Fitting a helical minibinder to a bacterial DUF952 protein

The site on this bacterial DUF952 domain-containing protein poses a problem of mixed chemistry. Leucine and aromatic rings lie among serines, histidines and many glutamates, so a binder must cover greasy surface without stranding the polar groups beside it. Nothing here is measured: every structure and every effect on binding is a model's prediction.

Target sequence: MLIIDTILHITKRKQWEQAKFAGIYQSESFESEGFIHCSTPQQITRVANYLFANQTGLVLLVIDAEKVTAEIRYETAEVDGELFPHIYGALNIDAVFKVIDFEPNQDGLFQLPKEV

Starting binder, a 94-residue minibinder: QPLSPEQERKLRALIRAVRRAIARARRRGALERNEALAEYAEKMEQLMERMERGDADEELMEQLRYVLFFFETRLKFYERRRRERKEKKKKKKQ

Backbone model:
Amino acid sequence: MLIIDTILHITKRKQWEQAKFAGIYQSESFESEGFIHCSTPQQITRVANYLFANQTGLVLLVIDAEKVTAEIRYETAEVDGELFPHIYGALNIDAVFKVIDFEPNQDGLFQLPKEV
Amino acid sequence: QPLSPEQERKLRALIRAVRRAIARARRRGALERNEALAEYAEKMEQLMERMERGDADEELMEQLRYVLFFFETRLKFYERRRRERKEKKKKKKQ
């Protein structure tokens, strides 16, 4: 039984299309923070609904963590805070094995896609 | 559903914390250099405006707490990144 160690990243469709052309992906905040912020499948719905509610034009990058060439750290800045996966480097495109249109429902809220 | 007096006190404290965090980020230039922090700051201001109009409830307070947590966490990483870059520049000049 194969289990893929999956992490997720929300980004704008236009940003992903540019990354496919360039061959690597960096989030808009990458230069100022030094990493790409990701979520686990268990974290993504709350992140999306609290931070991205009502936003359209988004895609969800479904990433095989074992294929990511940069270092992944699970981090928080708070002692007892929730840990999130951070990719410390540009994301190699071949680690992304699904790209899902990530649109809010009629209430402006997101659900975890069934493909994940 | 209206907030209890205890919830109103907690809300005022939360609003003060949010305003302090945004002011710190602005003084550090973080909102100009990090799009996520700028978006989170705008989101928190929108949530606070809704609460001032009387739309406050426990869910909205929890959303504001969550965005503030993400904002403060990312601001700390932003500040760490800046210190690391300054240290590398100092070593290259020496």

Each trial makes one or more swaps in the parent, the best binder so far, and is compared with it. Swapped residues always belong to the binder, which faces the target mainly with its second and third helices.

The first trial combines p.Tyr66Leu, p.Thr73Ser and p.Arg85Tyr in the third helix. Tyr66 lies against target Arg46, Tyr50 and Leu51, Thr73 meets target Ala77, and Arg85 grazes target Glu31. With these in place, the binder is predicted to bind far worse. No reliable complex emerges. Losing the broad ring at 66 is one possible cause, but the swaps cannot be separated.

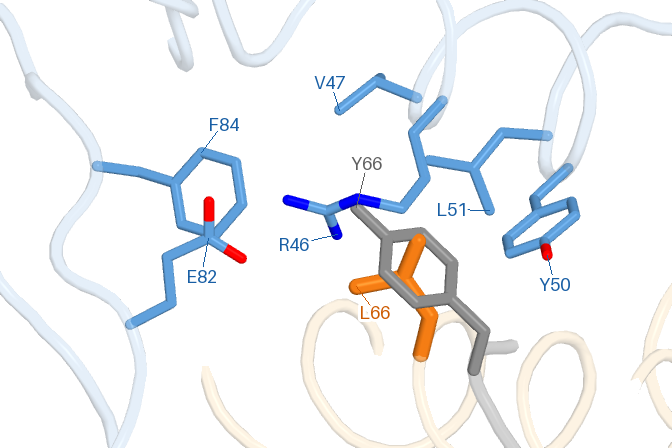
Binder p.Tyr66Leu near target Arg46, Tyr50 and Leu51, with the old side chain gray, the new one orange and target residues blue. Throughout, dashed lines are the polar contacts of just the one model drawn; the text follows the consensus of the predictions, so the two can differ.

Next, p.Leu37Ile alters a second-helix residue with no steady target contact. The swap has essentially no effect on predicted binding. Isoleucine also stays clear of the target, which probably explains the indifference.

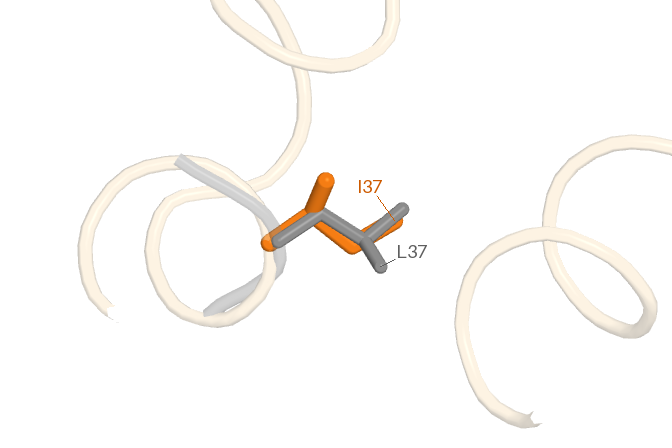
Binder p.Leu37Ile, with no target residue close enough to draw.

The following trial joins p.Glu35Leu, p.Gln63Thr and p.Phe77Leu. Glu35 pairs with target Lys12 but sits near target Glu28, Gln63 hydrogen-bonds to the backbone of target Tyr50, and Phe77 nestles among target Phe35, Glu75, Thr76 and His86. The variant shows greatly reduced predicted binding. Its placement is uncertain; shorter side chains at 63 and 77 may fail to reach their partners.

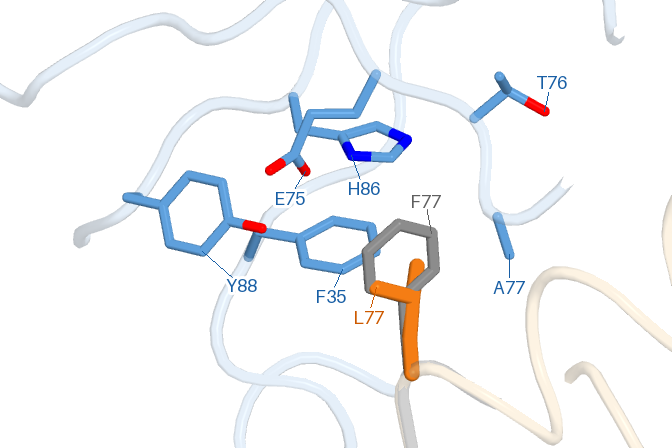
Binder p.Phe77Leu, laid onto the parent's pose, near target Phe35, Glu75, Thr76 and His86.

Consider p.Tyr78Phe with p.Lys86Thr, where Tyr78 rests on target Ser32 and Lys86 has no lasting partner. Relative to the parent, predicted affinity is neither raised nor lowered. Phe78 keeps the contact and Thr86 makes none, suggesting that the hydroxyl at 78 is dispensable.

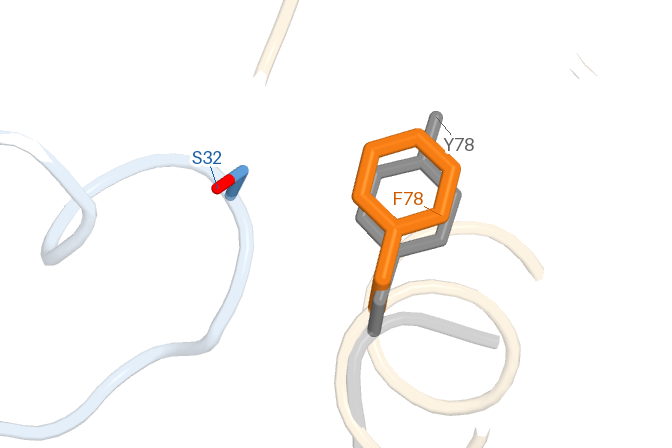
Binder p.Tyr78Phe beside target Ser32.

Another mutant carries p.Phe69Ala, p.Phe70His and p.Arg74Ser. Phe69 touches target Glu78 and Gly81, Phe70 covers target His37, Leu51 and Phe84, and Arg74 bonds to target Ser29 and Glu33. Modelled binding is roughly preserved. Ala69 barely reaches the target, but His70 still meets target Leu51 and Phe84, and Ser74 hydrogen-bonds to target Glu33. These partial replacements may suffice.

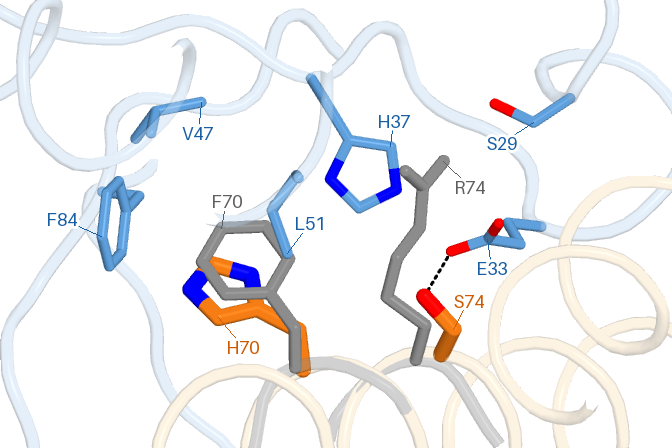
Binder p.Phe70His and p.Arg74Ser near target Ser29, Glu33, His37, Leu51 and Phe84.

Then come p.Tyr40Arg, p.Lys76Pro and p.Tyr78Leu. Tyr40 leans on target Leu51, Lys76 forms a salt bridge with target Glu78, and Tyr78 touches target Ser32. With these installed, the binder is expected to prove far inferior. The model cannot dock it convincingly. Proline within the third helix could distort it, and arginine is a poor partner for leucine, though neither is tested alone.

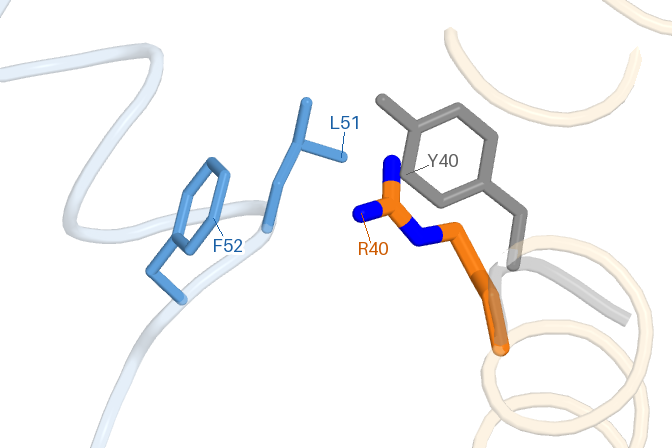
Binder p.Tyr40Arg, laid onto the parent's pose, near target Leu51 and Phe52.

The next trial brings together p.Lys43Leu, p.Phe70Tyr and p.Thr73Ser. Lys43, in the second helix, skims target Tyr50 and Ala53; Phe70 covers target His37, Leu51 and Phe84; Thr73 meets target Ala77. So altered, the binder is predicted to bind better, and it becomes the parent. Leu43 joins the cluster around target Leu51, Tyr70 keeps its ring contacts while hydrogen-bonding to target His37, and Ser73 only brushes target Ala77. Fuller nonpolar cover and a satisfied hydroxyl may share the credit.

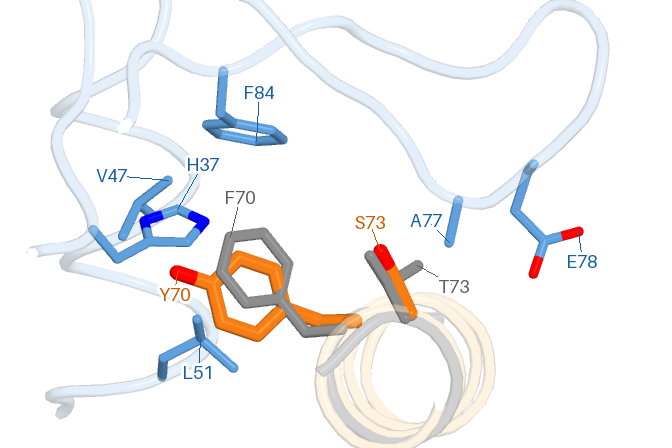
Binder p.Phe70Tyr and p.Thr73Ser near target His37, Leu51, Ala77 and Phe84.

In the loop before the second helix, p.Asn34Asp replaces an amide that hydrogen-bonds to target Ser32 and Glu33. The swap weakens predicted binding. Asp34 holds no steady contact and the binder shifts. Aspartate's side chain cannot donate a hydrogen bond, and target Glu33 probably repels it.

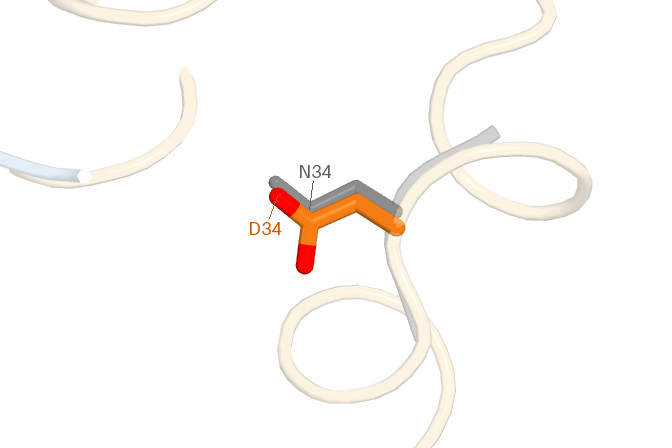
Binder p.Asn34Asp, with the parent laid onto the new pose and no target residue close enough to draw.

Now p.Asn34His, p.Glu35Leu and p.Tyr66Ala come together. Asn34 bonds to target Ser32 and Glu33, Glu35 touches target Glu28, and Tyr66 spans target Arg46, Tyr50 and Leu51. This variant shows sharply reduced binding in the model. No trustworthy pose is found, perhaps because two separate footholds, the loop amide and the ring, go at once.

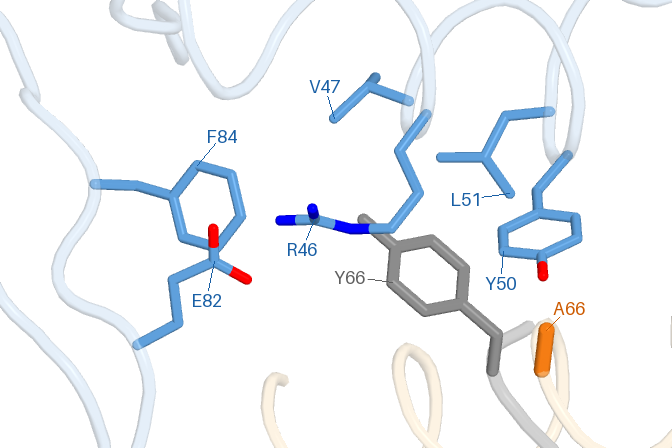
Binder p.Tyr66Ala near target Arg46, Tyr50 and Leu51.

Consider p.Ala36Ile, early in the second helix, where alanine just grazes target Ser29. Predicted affinity is lowered. Isoleucine makes no fuller contact, and binder Glu35 loses its touch on target Glu28. Greasy bulk may be ill suited to this polar edge.

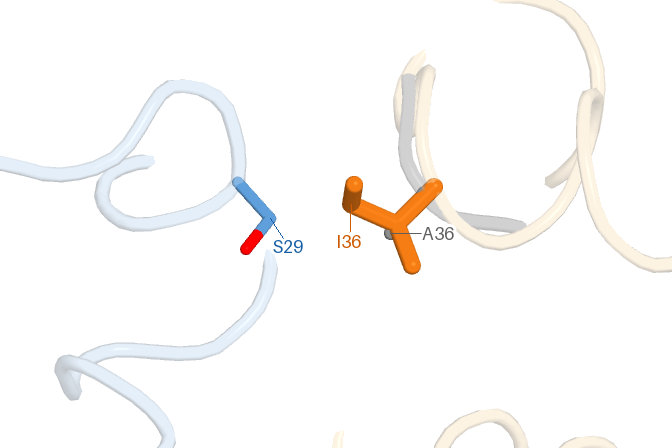
Binder p.Ala36Ile beside target Ser29.

Mutant p.Glu35Arg reverses a charge that sits against the like charge of target Glu28. Computed binding is about preserved. Arg35 forms a salt bridge with that glutamate, but the binder's neighbouring loop loses contacts with target Ser32 and Glu33. The changes may cancel, and exposed salt bridges are often worth little.

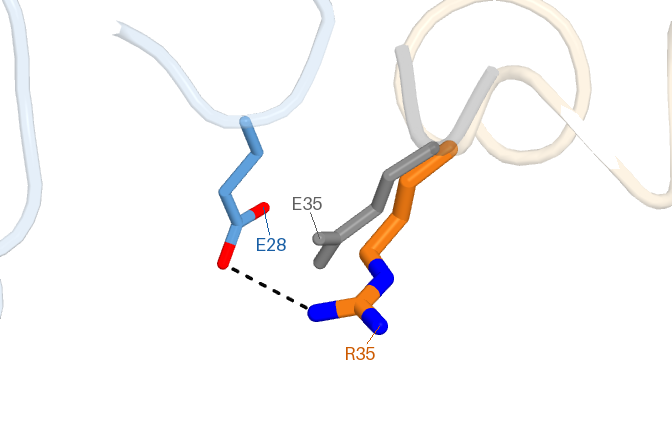
Binder p.Glu35Arg beside target Glu28.

The next pair is p.Glu39Lys and p.Val67Ile. Glu39 has no steady partner, while Val67 touches target Leu51. With both installed, the binder is expected to prove superior, and both carry forward. Ile67 stays on target Leu51, and binder Tyr66 and Ser73 gain hydrogen bonds to target Glu82 and Thr76, respectively. Isoleucine may seat the helix more snugly. Lys39 lands near the like-charged target Lys12, although it could suit the acidic site overall.

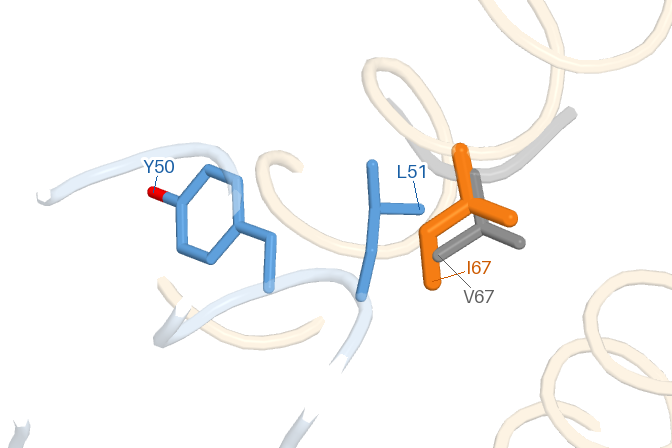
Binder p.Val67Ile near target Tyr50 and Leu51.

Then p.Lys10Met alters a first-helix residue without target contact, while p.Lys76Arg alters one that touches target Ala77 and pairs with target Glu78. With these in place, the binder is expected to bind worse. Arg76 keeps both interactions and Met10 makes none, so the contacts do not explain the decline.

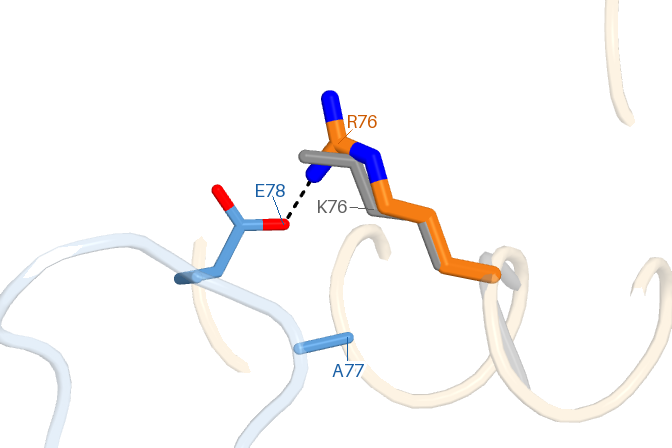
Binder p.Lys76Arg near target Ala77 and Glu78.

On the current parent, p.Asn34Asp is tried again, with Asn34 now hydrogen-bonding to target Ser29 and Ser32. It greatly weakens predicted binding. Asp34 disengages, the pose moves, and binder Tyr70 loses its hold on target His37 and Phe84. This loop amide apparently helps position the whole interface.

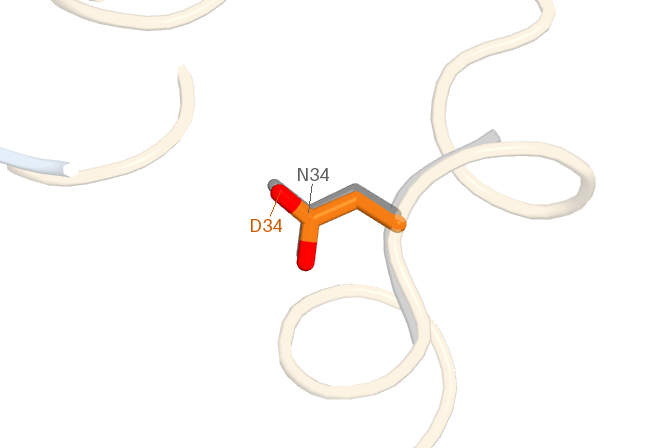
Binder p.Asn34Asp, with the current parent laid onto the new pose and no target residue near enough to show.

Another trial combines p.Glu35Ala, p.Ile67Val and p.Phe77Trp. Glu35 touches target Glu28, Ile67 meets target Leu51, and Phe77 lies among target Phe35, Glu75, Thr76, Ala77 and His86. The variant shows reduced predicted binding. Ala35 and Val67 keep their partners and Trp77 also reaches target Glu33, yet hydrogen bonds to target Tyr50, Thr76 and Glu82 vanish. The larger ring or smaller valine may unsettle the helix.

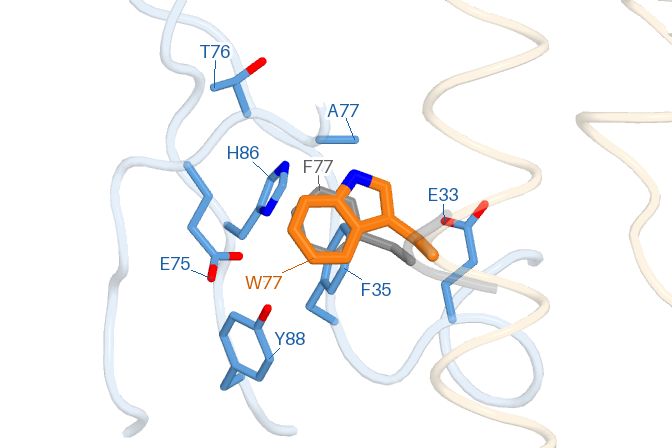
Binder p.Phe77Trp near target Glu33, Phe35, Glu75 and His86.

Consider p.Ile67Val with p.Arg74Ser. Ile67 rests on target Leu51, and Arg74 pairs with target Glu33 while lying against target His37. Modelled affinity is lowered. Val67 keeps its contact, Ser74 offers only a hydrogen bond to target Glu33, and binder Tyr66 lets go of target Glu82. Since serine was tolerated in an earlier combination, its cost may depend on context, or valine may be responsible.

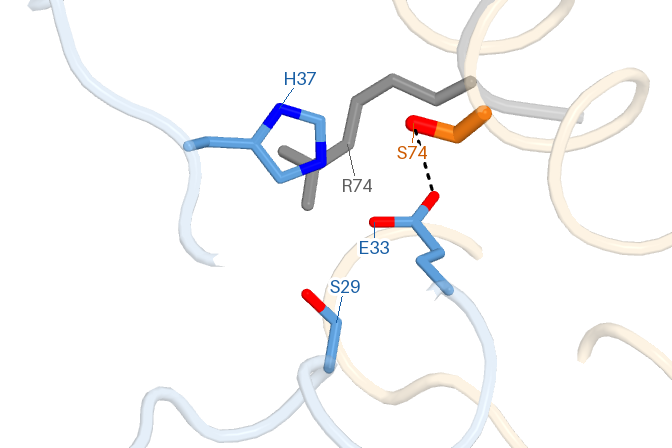
Binder p.Arg74Ser near target Ser29, Glu33 and His37.

The next mutant has p.Glu62Asp and p.Tyr78Phe, at residues touching target Tyr50 and Ser32, respectively. Predicted binding is largely preserved. The shorter Asp62 scarcely reaches target Tyr50, suggesting a minor contact, and Phe78 again stands in for tyrosine.

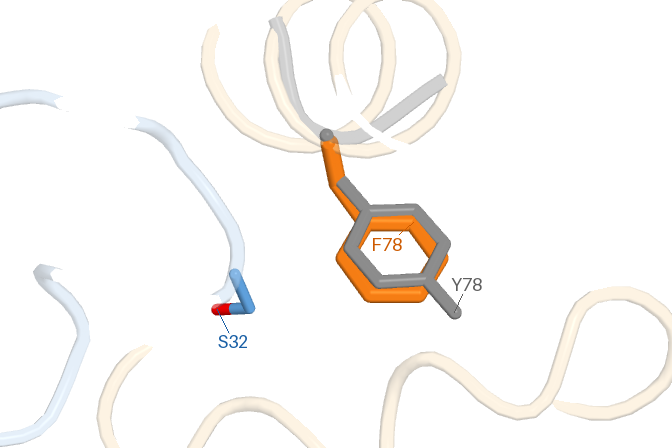
Binder p.Tyr78Phe against target Ser32.

The swap p.Ala36Asp revisits the alanine that grazes target Ser29. With it installed, the binder is predicted to prove superior, and it becomes the parent. Asp36 touches and hydrogen-bonds to target Ser29, which also exchanges its bond with binder Asn34 for one with binder Arg74. A short hydrogen-bond acceptor seems to suit this hydroxyl where isoleucine does not.

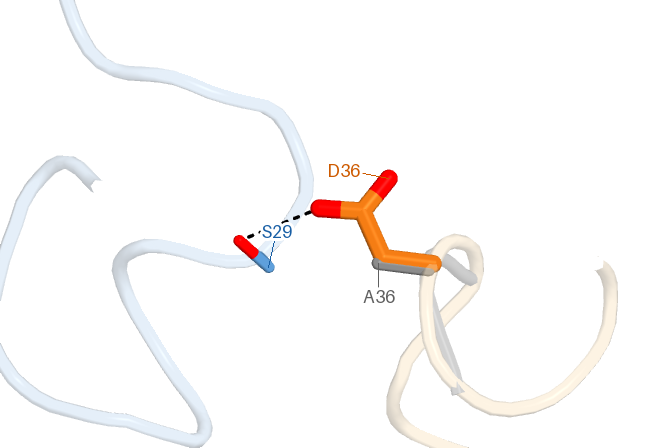
Binder p.Ala36Asp beside target Ser29.

Now p.Glu35Pro accompanies p.Ile67Val, replacing residues that touch target Glu28 and Leu51, respectively. With these in place, the binder is predicted to bind about the same, so the parent stays. Pro35 meets target Glu28 and Ser29, Val67 keeps its contact, and binder Asn34 gains bonds to target Ser29 and Glu33. Proline is often comfortable at the start of a helix. Valine either costs little or is compensated here.

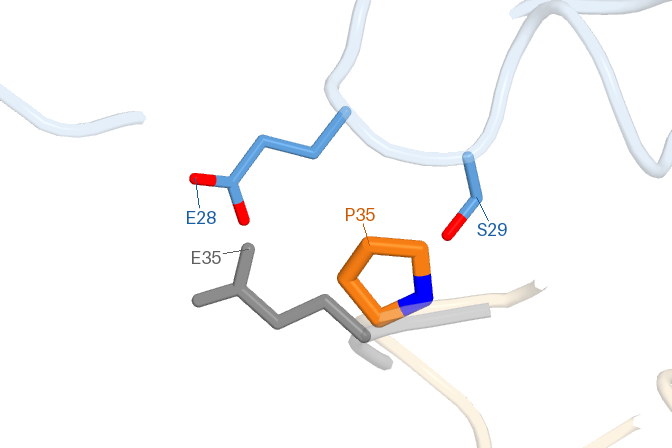
Binder p.Glu35Pro near target Glu28 and Ser29.

The best design overall carries p.Ala36Asp, p.Glu39Lys, p.Lys43Leu, p.Val67Ile, p.Phe70Tyr and p.Thr73Ser. It is predicted to bind far better than the starting binder, with a confidently modelled interface.

Final binder: QPLSPEQERKLRALIRAVRRAIARARRRGALERNEDLAKYAELMEQLMERMERGDADEELMEQLRYILFYFESRLKFYERRRRERKEKKKKKKQ

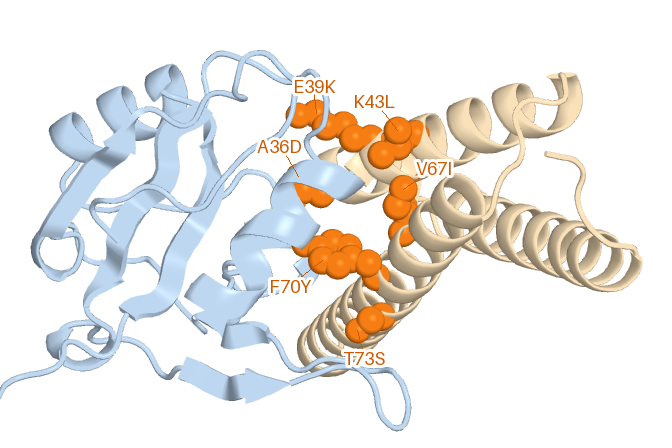
The final complex, with the target pale blue, the binder pale orange and side chains that differ from the start as orange spheres.

The predictions favor nonpolar cover for target Leu51, supplied by binder Tyr40, Leu43, Ile67 and Tyr70, with Tyr70 also bonding to target His37. They favor keeping binder Gln63 and Tyr66 against target Tyr50, Phe77 by target Phe35 and His86, and Arg74 and Lys76 beside target glutamates, although these preferences come from combined swaps. The clearest evidence concerns the polar edge, where binder position 34 wants a neutral amide by target Ser32 and position 36 a short acceptor for target Ser29. Binder positions 35, 37 and 62 allow some latitude, and 78 accepts phenylalanine or tyrosine. The predictions argue against aspartate at 34 and greasy bulk at 36 and, less directly, against losing the ring at 66, resizing the one at 77 or putting proline within the third helix.